# Mutational analysis of a minibinder against a Nitrosomonas helix-turn-helix motif

The target is a helix-turn-helix motif from Nitrosomonas.

Target sequence: MEKITDSSGNIFTDLGFNPEQSAIYTLRAELMSNLRKTIRERKWTQEEAAKVLNIGQSRVSDLMRGKWEKFSLDMLITLAIRVGKRIGITVV

Starting binder sequence: MKIEELLKMSEKELGKYIVENEDEVKKNLEKLEKSEDIEYVEKLIKQFLKMLMKIYEKAKNSDDPRAKKIAEVAQELIMFLVEIYYEIKEKAQ

This is the structural model for those sequences.
């Protein structure tokens, strides 16, 4: 009988975070990655991104450098909406 | 220094090293995205994340400015590694 290993990809659970921490960290990581990708794909300068996001250029620099500790889930959702993304939540 | 060698350090040694060499560490981590051995790289990423999390948890509650800097850099590297991990997993699908 072959043993099937879970390949969910939730690295925070594998590291020992409890479920609520893992869910929050995962969402923040995904939103931040999506925002950074969006800014790169739209070829905005940091000044242009700052105007669209309605935040300072230093905050855009923090975002592009991956300083996740400076961005709460609430902030990342707000920024995602400002760049035209729709946010849906599925509760299972 | 290669990621495998960093994993042999004590937590105290690694905490000091990442503050002094953050850019070098990030460059070496980026090389992991190009590896053909996905399972090996995933294992390295998890091991490094585990060490960084221990460093972060010990340092984040300290009033010592040096410990605060260690916690700051550890957290930035944790997020950097998490993004690399997800990129590798996305490519493997």
């Amino acid at each position: 009988m072959e043993k099937i290993t879970d390949s969910s990809g939730n690295i925070f659970t594998d590291l020992g975070f409890n479920p609520e921490q893992s869910a929050i960290y995962t969402l923040r990581a995904e939103l931040m990655s999506n925002l950074r990708k969006t800014i790169r794909e739209r070829k905005w300068t940091q000044e242009e991104a700052a105007k669209v996001l309605n935040i300072g250029q230093s905050r855009v620099s923090d975002l592009m450098r991956g300083k996740w500790e400076k961005f709460s889930l609430d902030m990342l959702i707000t920024l995602a909406i400002r760049v035209g993304k729709r946010i849906g939540i599925t509760v299972v | 220094m290669k990621i495998e060698e960093l994993l042999k350090m004590s937590e105290k040694e690694l905490g000091k090293y990442i503050v002094e060499n953050e850019d070098e560490v990030k460059k070496n981590l980026e090389k992991l995205e190009k590896s053909e051995d996905i399972e090996y790289v995933e294992k390295l990423i998890k091991q490094f994340l585990k060490m960084l999390m221990k460093i972060y948890e010990k340092a984040k509650n300290s009033d010592d400015p040096r410990a605060k800097k260690i916690a700051e850099v550890a957290q930035e590297l944790i997020m950097f590694l998490v993004e690399i991990y997800y990129e590798i997993k996305e490519k493997a699908q």

Every structure and binding outcome described here is a computational prediction rather than a measurement.

## 1. L49W

Leu49, in the binder's third helix, rests against Ile11 and Leu15 of the target. With tryptophan in its place, the variant ranks lower than the starting design. No reliable bound arrangement emerges, possibly because the indole is too bulky to fit between these aliphatic side chains.

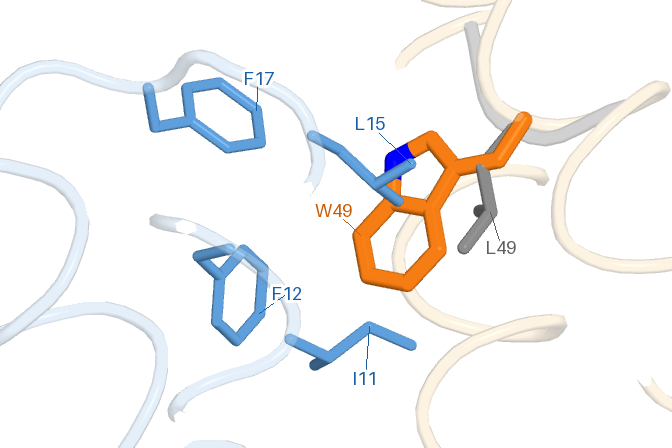
L49W beside target Ile11, Phe12, Leu15 and Phe17, with the old side chain gray, the new one orange and target residues blue. In every panel, a dashed line is a polar contact in that particular model; the discussion ignores those that don't recur across predictions.

## 2. E76R + Y86S + K89Q

In the binder's fourth helix, Glu76 lies against target Lys67, Tyr86 grazes target Asn10 and Thr26, and Lys89 has no consistent partner. Together the mutations are predicted to weaken binding, and the binder's placement becomes uncertain. Arginine may be repelled by Lys67, although its effect cannot be separated from the others.

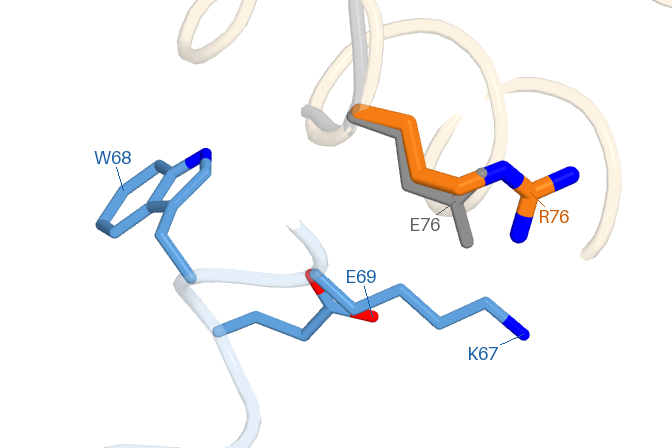
E76R, overlaid on the earlier design's pose, with target Lys67, Trp68 and Glu69.

## 3. E76W

Here binder Glu76, the neighbor of target Lys67, changes alone to tryptophan. The variant ranks lower and yields no dependable complex. A large ring may be hard to accommodate beside this charged target loop.

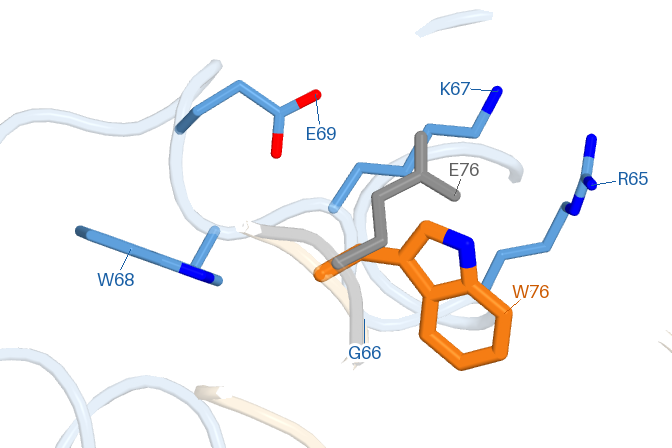
E76W, overlaid on the earlier design's pose, with target Arg65 through Glu69.

## 4. K50G + Q75K + Y86H

Binder Gln75 sits against target Trp68 and Glu69, while Lys50 only brushes target Leu15 and Tyr86 skims target Asn10 and Thr26. This combination ranks far lower, with no trustworthy binding mode. Glycine could destabilize the third helix, and lysine could fit poorly beside Trp68, but neither effect is isolated.

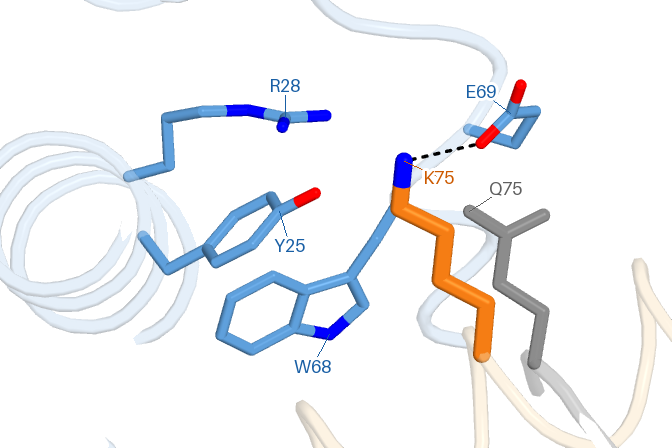
Q75K with target Tyr25, Arg28, Trp68 and Glu69.

## 5. L49F + M79K + E83R

Binder Leu49 contacts target Ile11 and Leu15, Met79 meets target Ala29 and Trp68, and Glu83 forms a salt bridge with target Arg36. Replacing all three is predicted to weaken binding, and the complex is left undefined. Plausible causes include crowding at position 49, a charge on a hydrophobic patch at 79 and repulsion from Arg36 at 83.

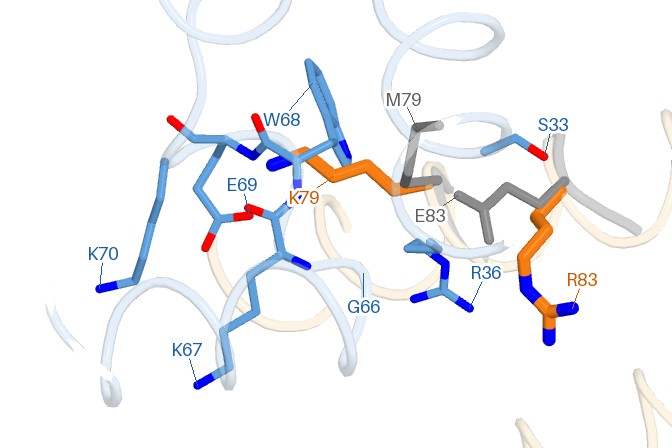
M79K and E83R, overlaid on the earlier design's pose, near target Ser33, Arg36 and Trp68.

## 6. E76S + M79I + Y85F

These mutations replace binder Glu76 beside target Lys67, Met79 against target Ala29 and Trp68, and Tyr85 against target Ile11. The ranking is essentially unchanged, so the starting design is retained.

Ser76 hydrogen-bonds to the backbone of target Arg65, and Phe85 keeps the Ile11 contact. Ile79 adds target Met32, Arg36 and Gly66 to the methionine's partners. These positions appear to tolerate substitution, though the added contacts bring no net gain.

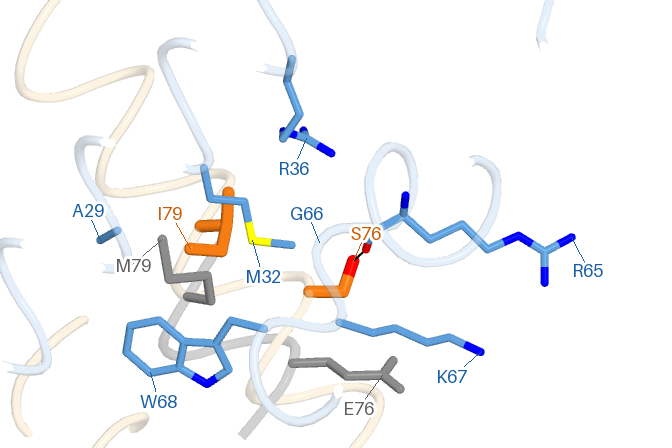
M79I and E76S near target Ala29, Met32, Arg36 and Arg65 through Trp68.

## 7. L49Y

Tyrosine now replaces binder Leu49 against target Ile11 and Leu15. The variant ranks lower and cannot be placed with confidence. Every aromatic residue tried here accompanies a decline, suggesting that the space suits a smaller, branched side chain.

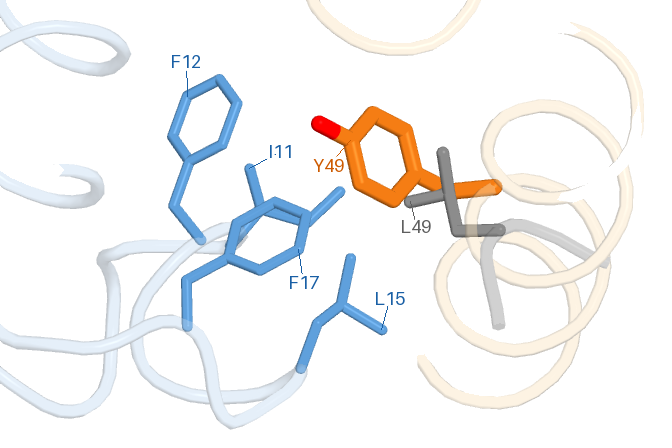
L49Y with target Ile11, Phe12, Leu15 and Phe17.

## 8. M53F

Met53, in the binder's third helix, touches only Phe17 of the target. Phenylalanine here is predicted to strengthen binding greatly, and this variant becomes the best design so far.

The ring contacts target Phe12, Leu15, Phe17 and Trp68, probably filling a largely aromatic hollow that the slender methionine leaves partly empty. Elsewhere, binder Lys50, Tyr56 and Tyr86 gain contacts with target Leu15, Glu69 and Ala29, respectively, while binder Glu76 leaves target Lys67.

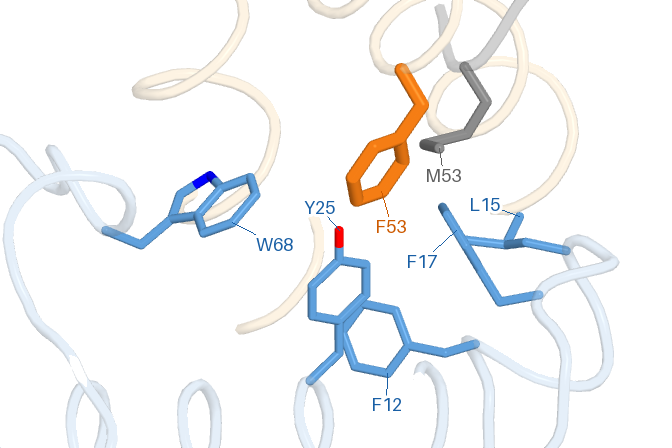
M53F with target Phe12, Leu15, Phe17, Tyr25 and Trp68.

## 9. Y86W

In the M53F design, binder Tyr86 lies over target Ala29 and Glu30. Tryptophan leaves the ranking about where it was and is not adopted. It covers the same residues, so either ring seems adequate for this helix surface. Binder Glu76 regains target Lys67, while binder Tyr56 loses target Glu69.

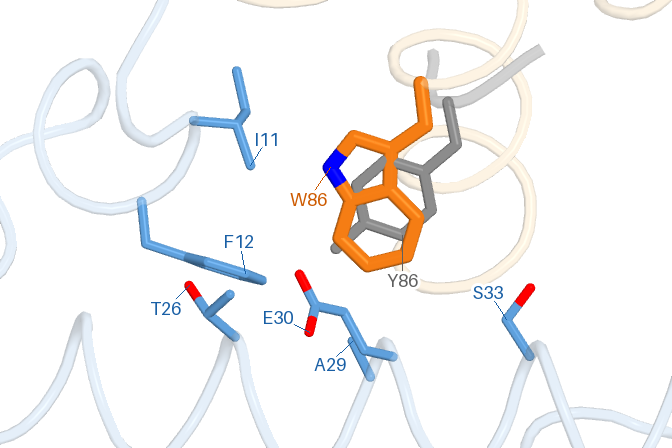
Y86W near target Thr26, Ala29, Glu30 and Ser33.

## 10. Q75S + Y85H + Y86W

Binder Gln75 contacts target Lys67 and Trp68 and hydrogen-bonds to the backbone of Trp68 and Glu69. Tyr85 meets target Ile11, and Tyr86 covers target Ala29 and Glu30. The variant ranks level with the best design so far, which is kept.

Ser75 only lightly touches target Gly66 through Glu69, while His85 and Trp86 keep the tyrosines' partners. Binder Phe53, Glu76 and Ile78 pick up target Tyr25, Lys67 and Trp68, respectively, perhaps offsetting the lost hydrogen bonds.

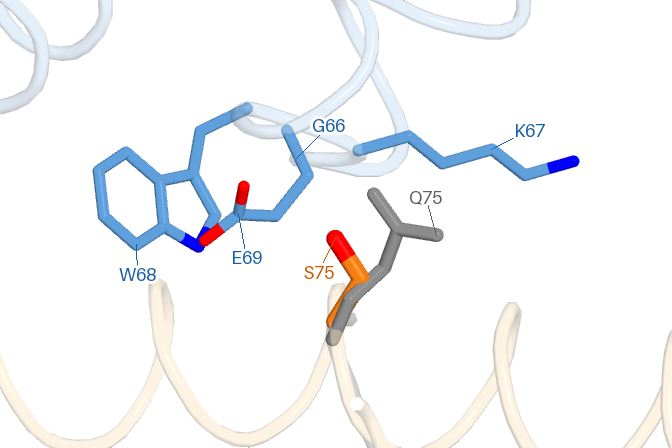
Q75S with target Gly66, Lys67, Trp68 and Glu69.

## 11. K46E + E83D + Y86W

Binder Lys46 lies against target Ile11 and forms a salt bridge with target Asp14. Glu83 contacts target Ser33 and pairs with Arg36, and Tyr86 covers target Ala29 and Glu30. The three mutations are predicted to weaken binding.

Glu46 loses the salt bridge and makes only glancing contacts, and Trp86 keeps only Glu30. Binder Leu49 also loses target Leu15. Asp83 hydrogen-bonds to Ser33 and pairs with target Arg36 and Arg40, so the charge reversal near Asp14 is the likeliest cause, though it is not tested alone.

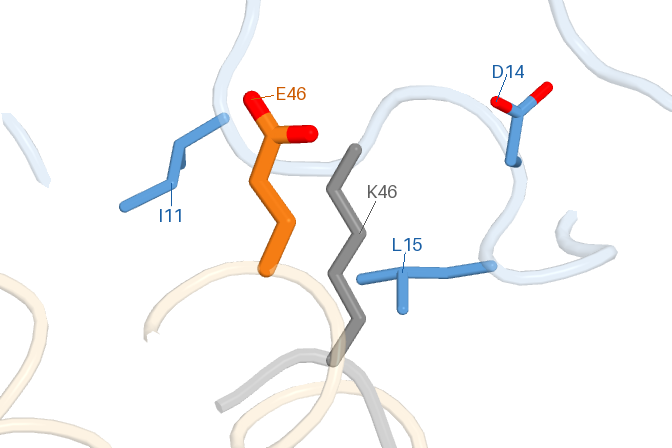
K46E with target Ile11, Asp14 and Leu15.

## 12. L49Q + K69N + E72R

Binder Leu49 contacts target Ile11 and Leu15, Lys69 sits near the similarly charged target Arg65, and Glu72 forms salt bridges with target Arg65 and Lys67. This variant falls far lower in rank and has no credible docked structure. Any relief of repulsion at position 69 may be outweighed by a polar amide on the hydrophobic patch and an arginine facing basic residues.

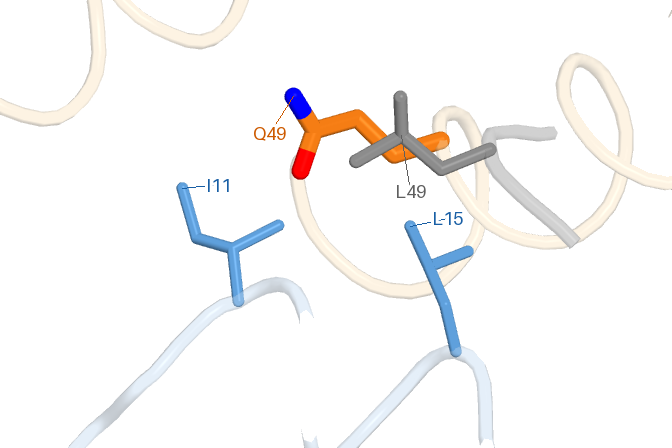
L49Q with target Ile11 and Leu15.

## 13. I45N + Q75W + Y86Q

Binder Ile45 grazes target Ile11, Gln75 hydrogen-bonds to the backbone of target Trp68 and Glu69, and Tyr86 rests on target Ala29 and Glu30. The combination is predicted to weaken binding sharply, leaving the binder's position unresolved. Tryptophan may crowd the target backbone, while the other mutations remove nonpolar surface, and any of these could contribute.

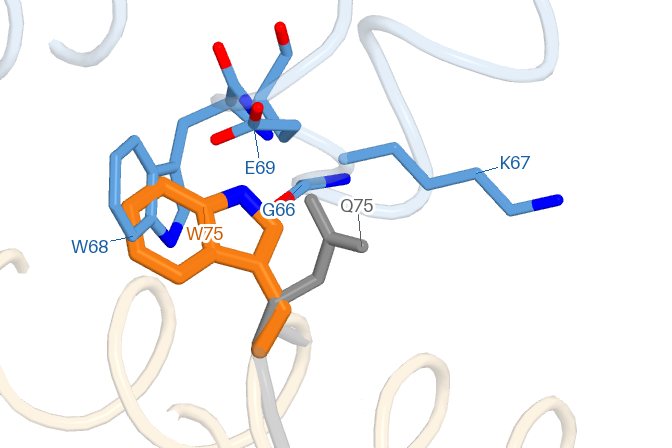
Q75W, overlaid on the earlier design's pose, with target Gly66 through Glu69.

## 14. Q75F

Phenylalanine alone replaces binder Gln75, which contacts target Lys67 and bonds to the backbone of Trp68 and Glu69. The variant ranks far lower, with no reliable complex. Since serine is tolerated without those hydrogen bonds, bulk is the more probable problem, consistent with the lysine and tryptophan variants.

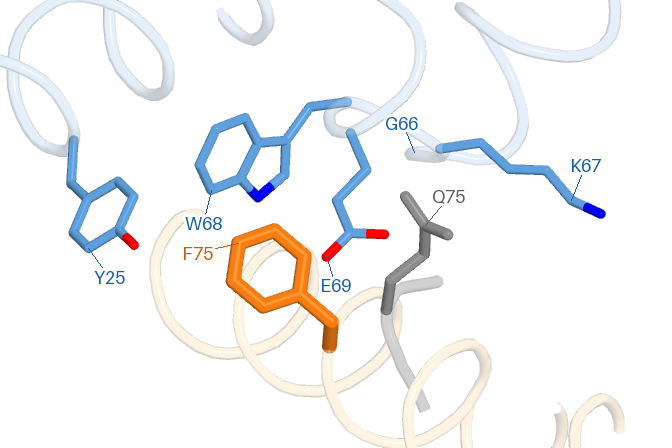
Q75F with target Tyr25 and Gly66 through Glu69.

## 15. F53Q

Binder Phe53, nestled among target Phe12, Leu15, Phe17 and Trp68, becomes glutamine. Binding is predicted to weaken greatly, and no convincing arrangement remains. A polar amide presumably cannot replace the ring in such hydrophobic surroundings.

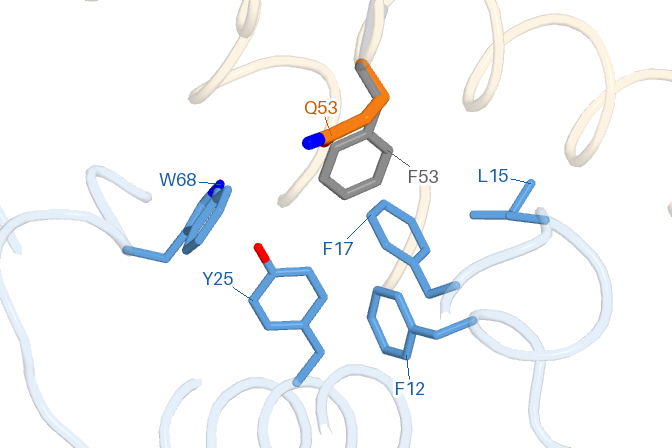
F53Q, overlaid on the earlier design's pose, with target Phe12, Leu15, Phe17, Tyr25 and Trp68.

## 16. Q75S + M79F + Y86W

In the best design so far, binder Met79 contacts target Ala29, Met32, Ser33 and Gly66. It changes along with Gln75, bonded to the backbone of target Trp68 and Glu69, and Tyr86, over target Ala29 and Glu30. The variant ranks higher, and all three mutations are carried forward with M53F.

Phe79 keeps the methionine's partners and also reaches target Arg36 and Trp68. Ser75 hydrogen-bonds to Trp68 and Glu69, and Trp86 preserves the tyrosine's contacts. Binder Phe53 gains target Tyr25, and binder Glu76 forms a salt bridge with target Lys67. Because Q75S and Y86W also appear in a neutral variant, fuller packing by Phe79 is a plausible explanation, but it may depend on the accompanying mutations.

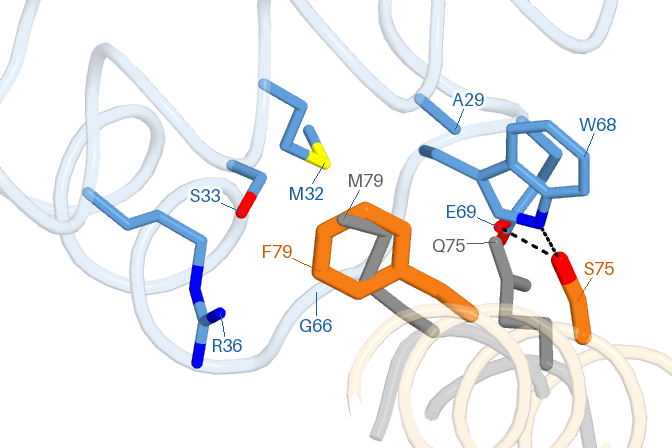
M79F and Q75S with target Ala29, Met32, Ser33, Arg36, Gly66, Trp68 and Glu69.

## 17. K26F + E90K + K91Q

Lys26, in the binder's second helix, just reaches target Arg65, while binder Glu90 and Lys91 have no persistent target partners. Predicted binding is about the same, and the mutations are not kept. None of the new side chains engages the target steadily, which probably explains the indifference.

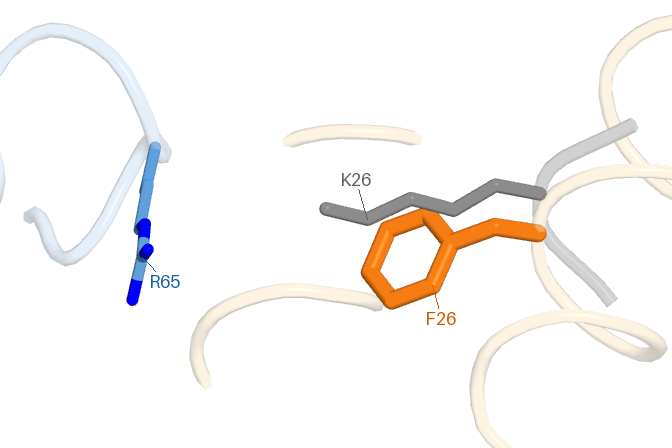
K26F with target Arg65.

## 18. F53L

Leucine replaces binder Phe53, which now contacts target Phe12, Leu15, Phe17 and Tyr25. The variant ranks far lower. Leu53 reaches only Phe17, as the original methionine does. Binder Lys50 loses target Leu15 and binder Glu76 loses its salt bridge to target Lys67, although binder Phe80 gains target Arg65. Hydrophobicity alone thus seems insufficient, and the ring's size and shape probably matter.

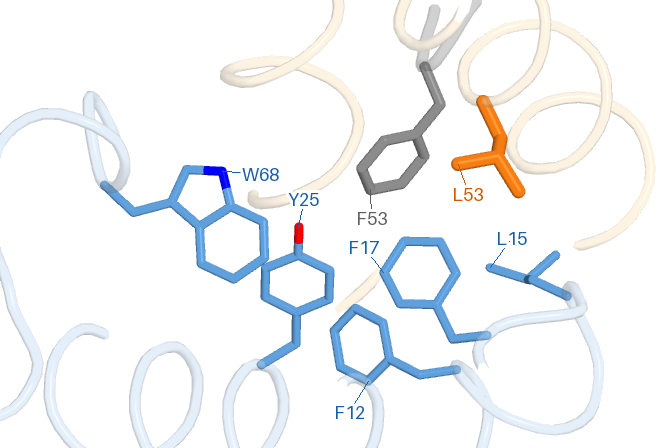
F53L with target Phe12, Leu15, Phe17, Tyr25 and Trp68.

## 19. Y85H

Binder Tyr85, against target Ile11, changes to histidine. The ranking holds steady, and tyrosine stays. Histidine maintains the contact, as phenylalanine does in an earlier variant, suggesting that various rings serve here.

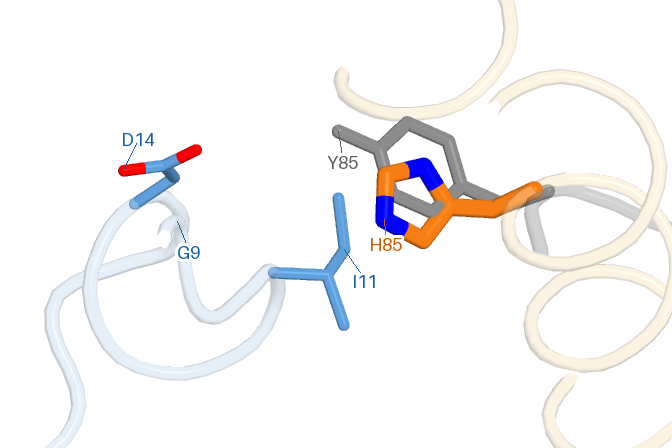
Y85H with target Gly9, Ile11 and Asp14.

## 20. The final design and the target's preferences

The best design overall is variant 16, which carries M53F + Q75S + M79F + Y86W. It ranks far higher than the starting design, and its interface is predicted with confidence.

Final binder sequence: MKIEELLKMSEKELGKYIVENEDEVKKNLEKLEKSEDIEYVEKLIKQFLKMLFKIYEKAKNSDDPRAKKIAEVASELIFFLVEIYWEIKEKAQ

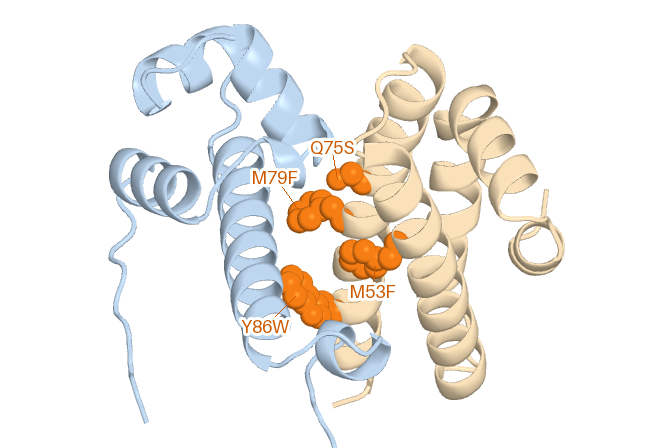
The final complex, with the target pale blue, the binder pale orange and side chains that differ from the start as orange spheres.

The predictions favor a hydrophobic center on the binder's third and fourth helices. The clearest preference is phenylalanine at binder position 53, against target Phe12, Leu15, Phe17 and Tyr25. Leucine is favored at 49, beside target Ile11 and Leu15. Phenylalanine at 79, between target Ala29, Met32 and Trp68, is supported only in combination. Position 75 suits serine or glutamine, which can hydrogen-bond to target Trp68 and Glu69, while 85 and 86 accept more than one kind of ring.

Around this center, the predictions favor complementary charges, though the evidence comes mostly from combined mutations. Binder Lys46 pairs with target Asp14, binder Glu83 with target Arg36, and binder Glu22, Glu72 and Glu76 with the basic patch of target Arg65 and Lys67. They disfavor reversing the charge at 46, 72, 76 or 83, placing large rings at 49, 75 or 76, and putting smaller or polar side chains at 53.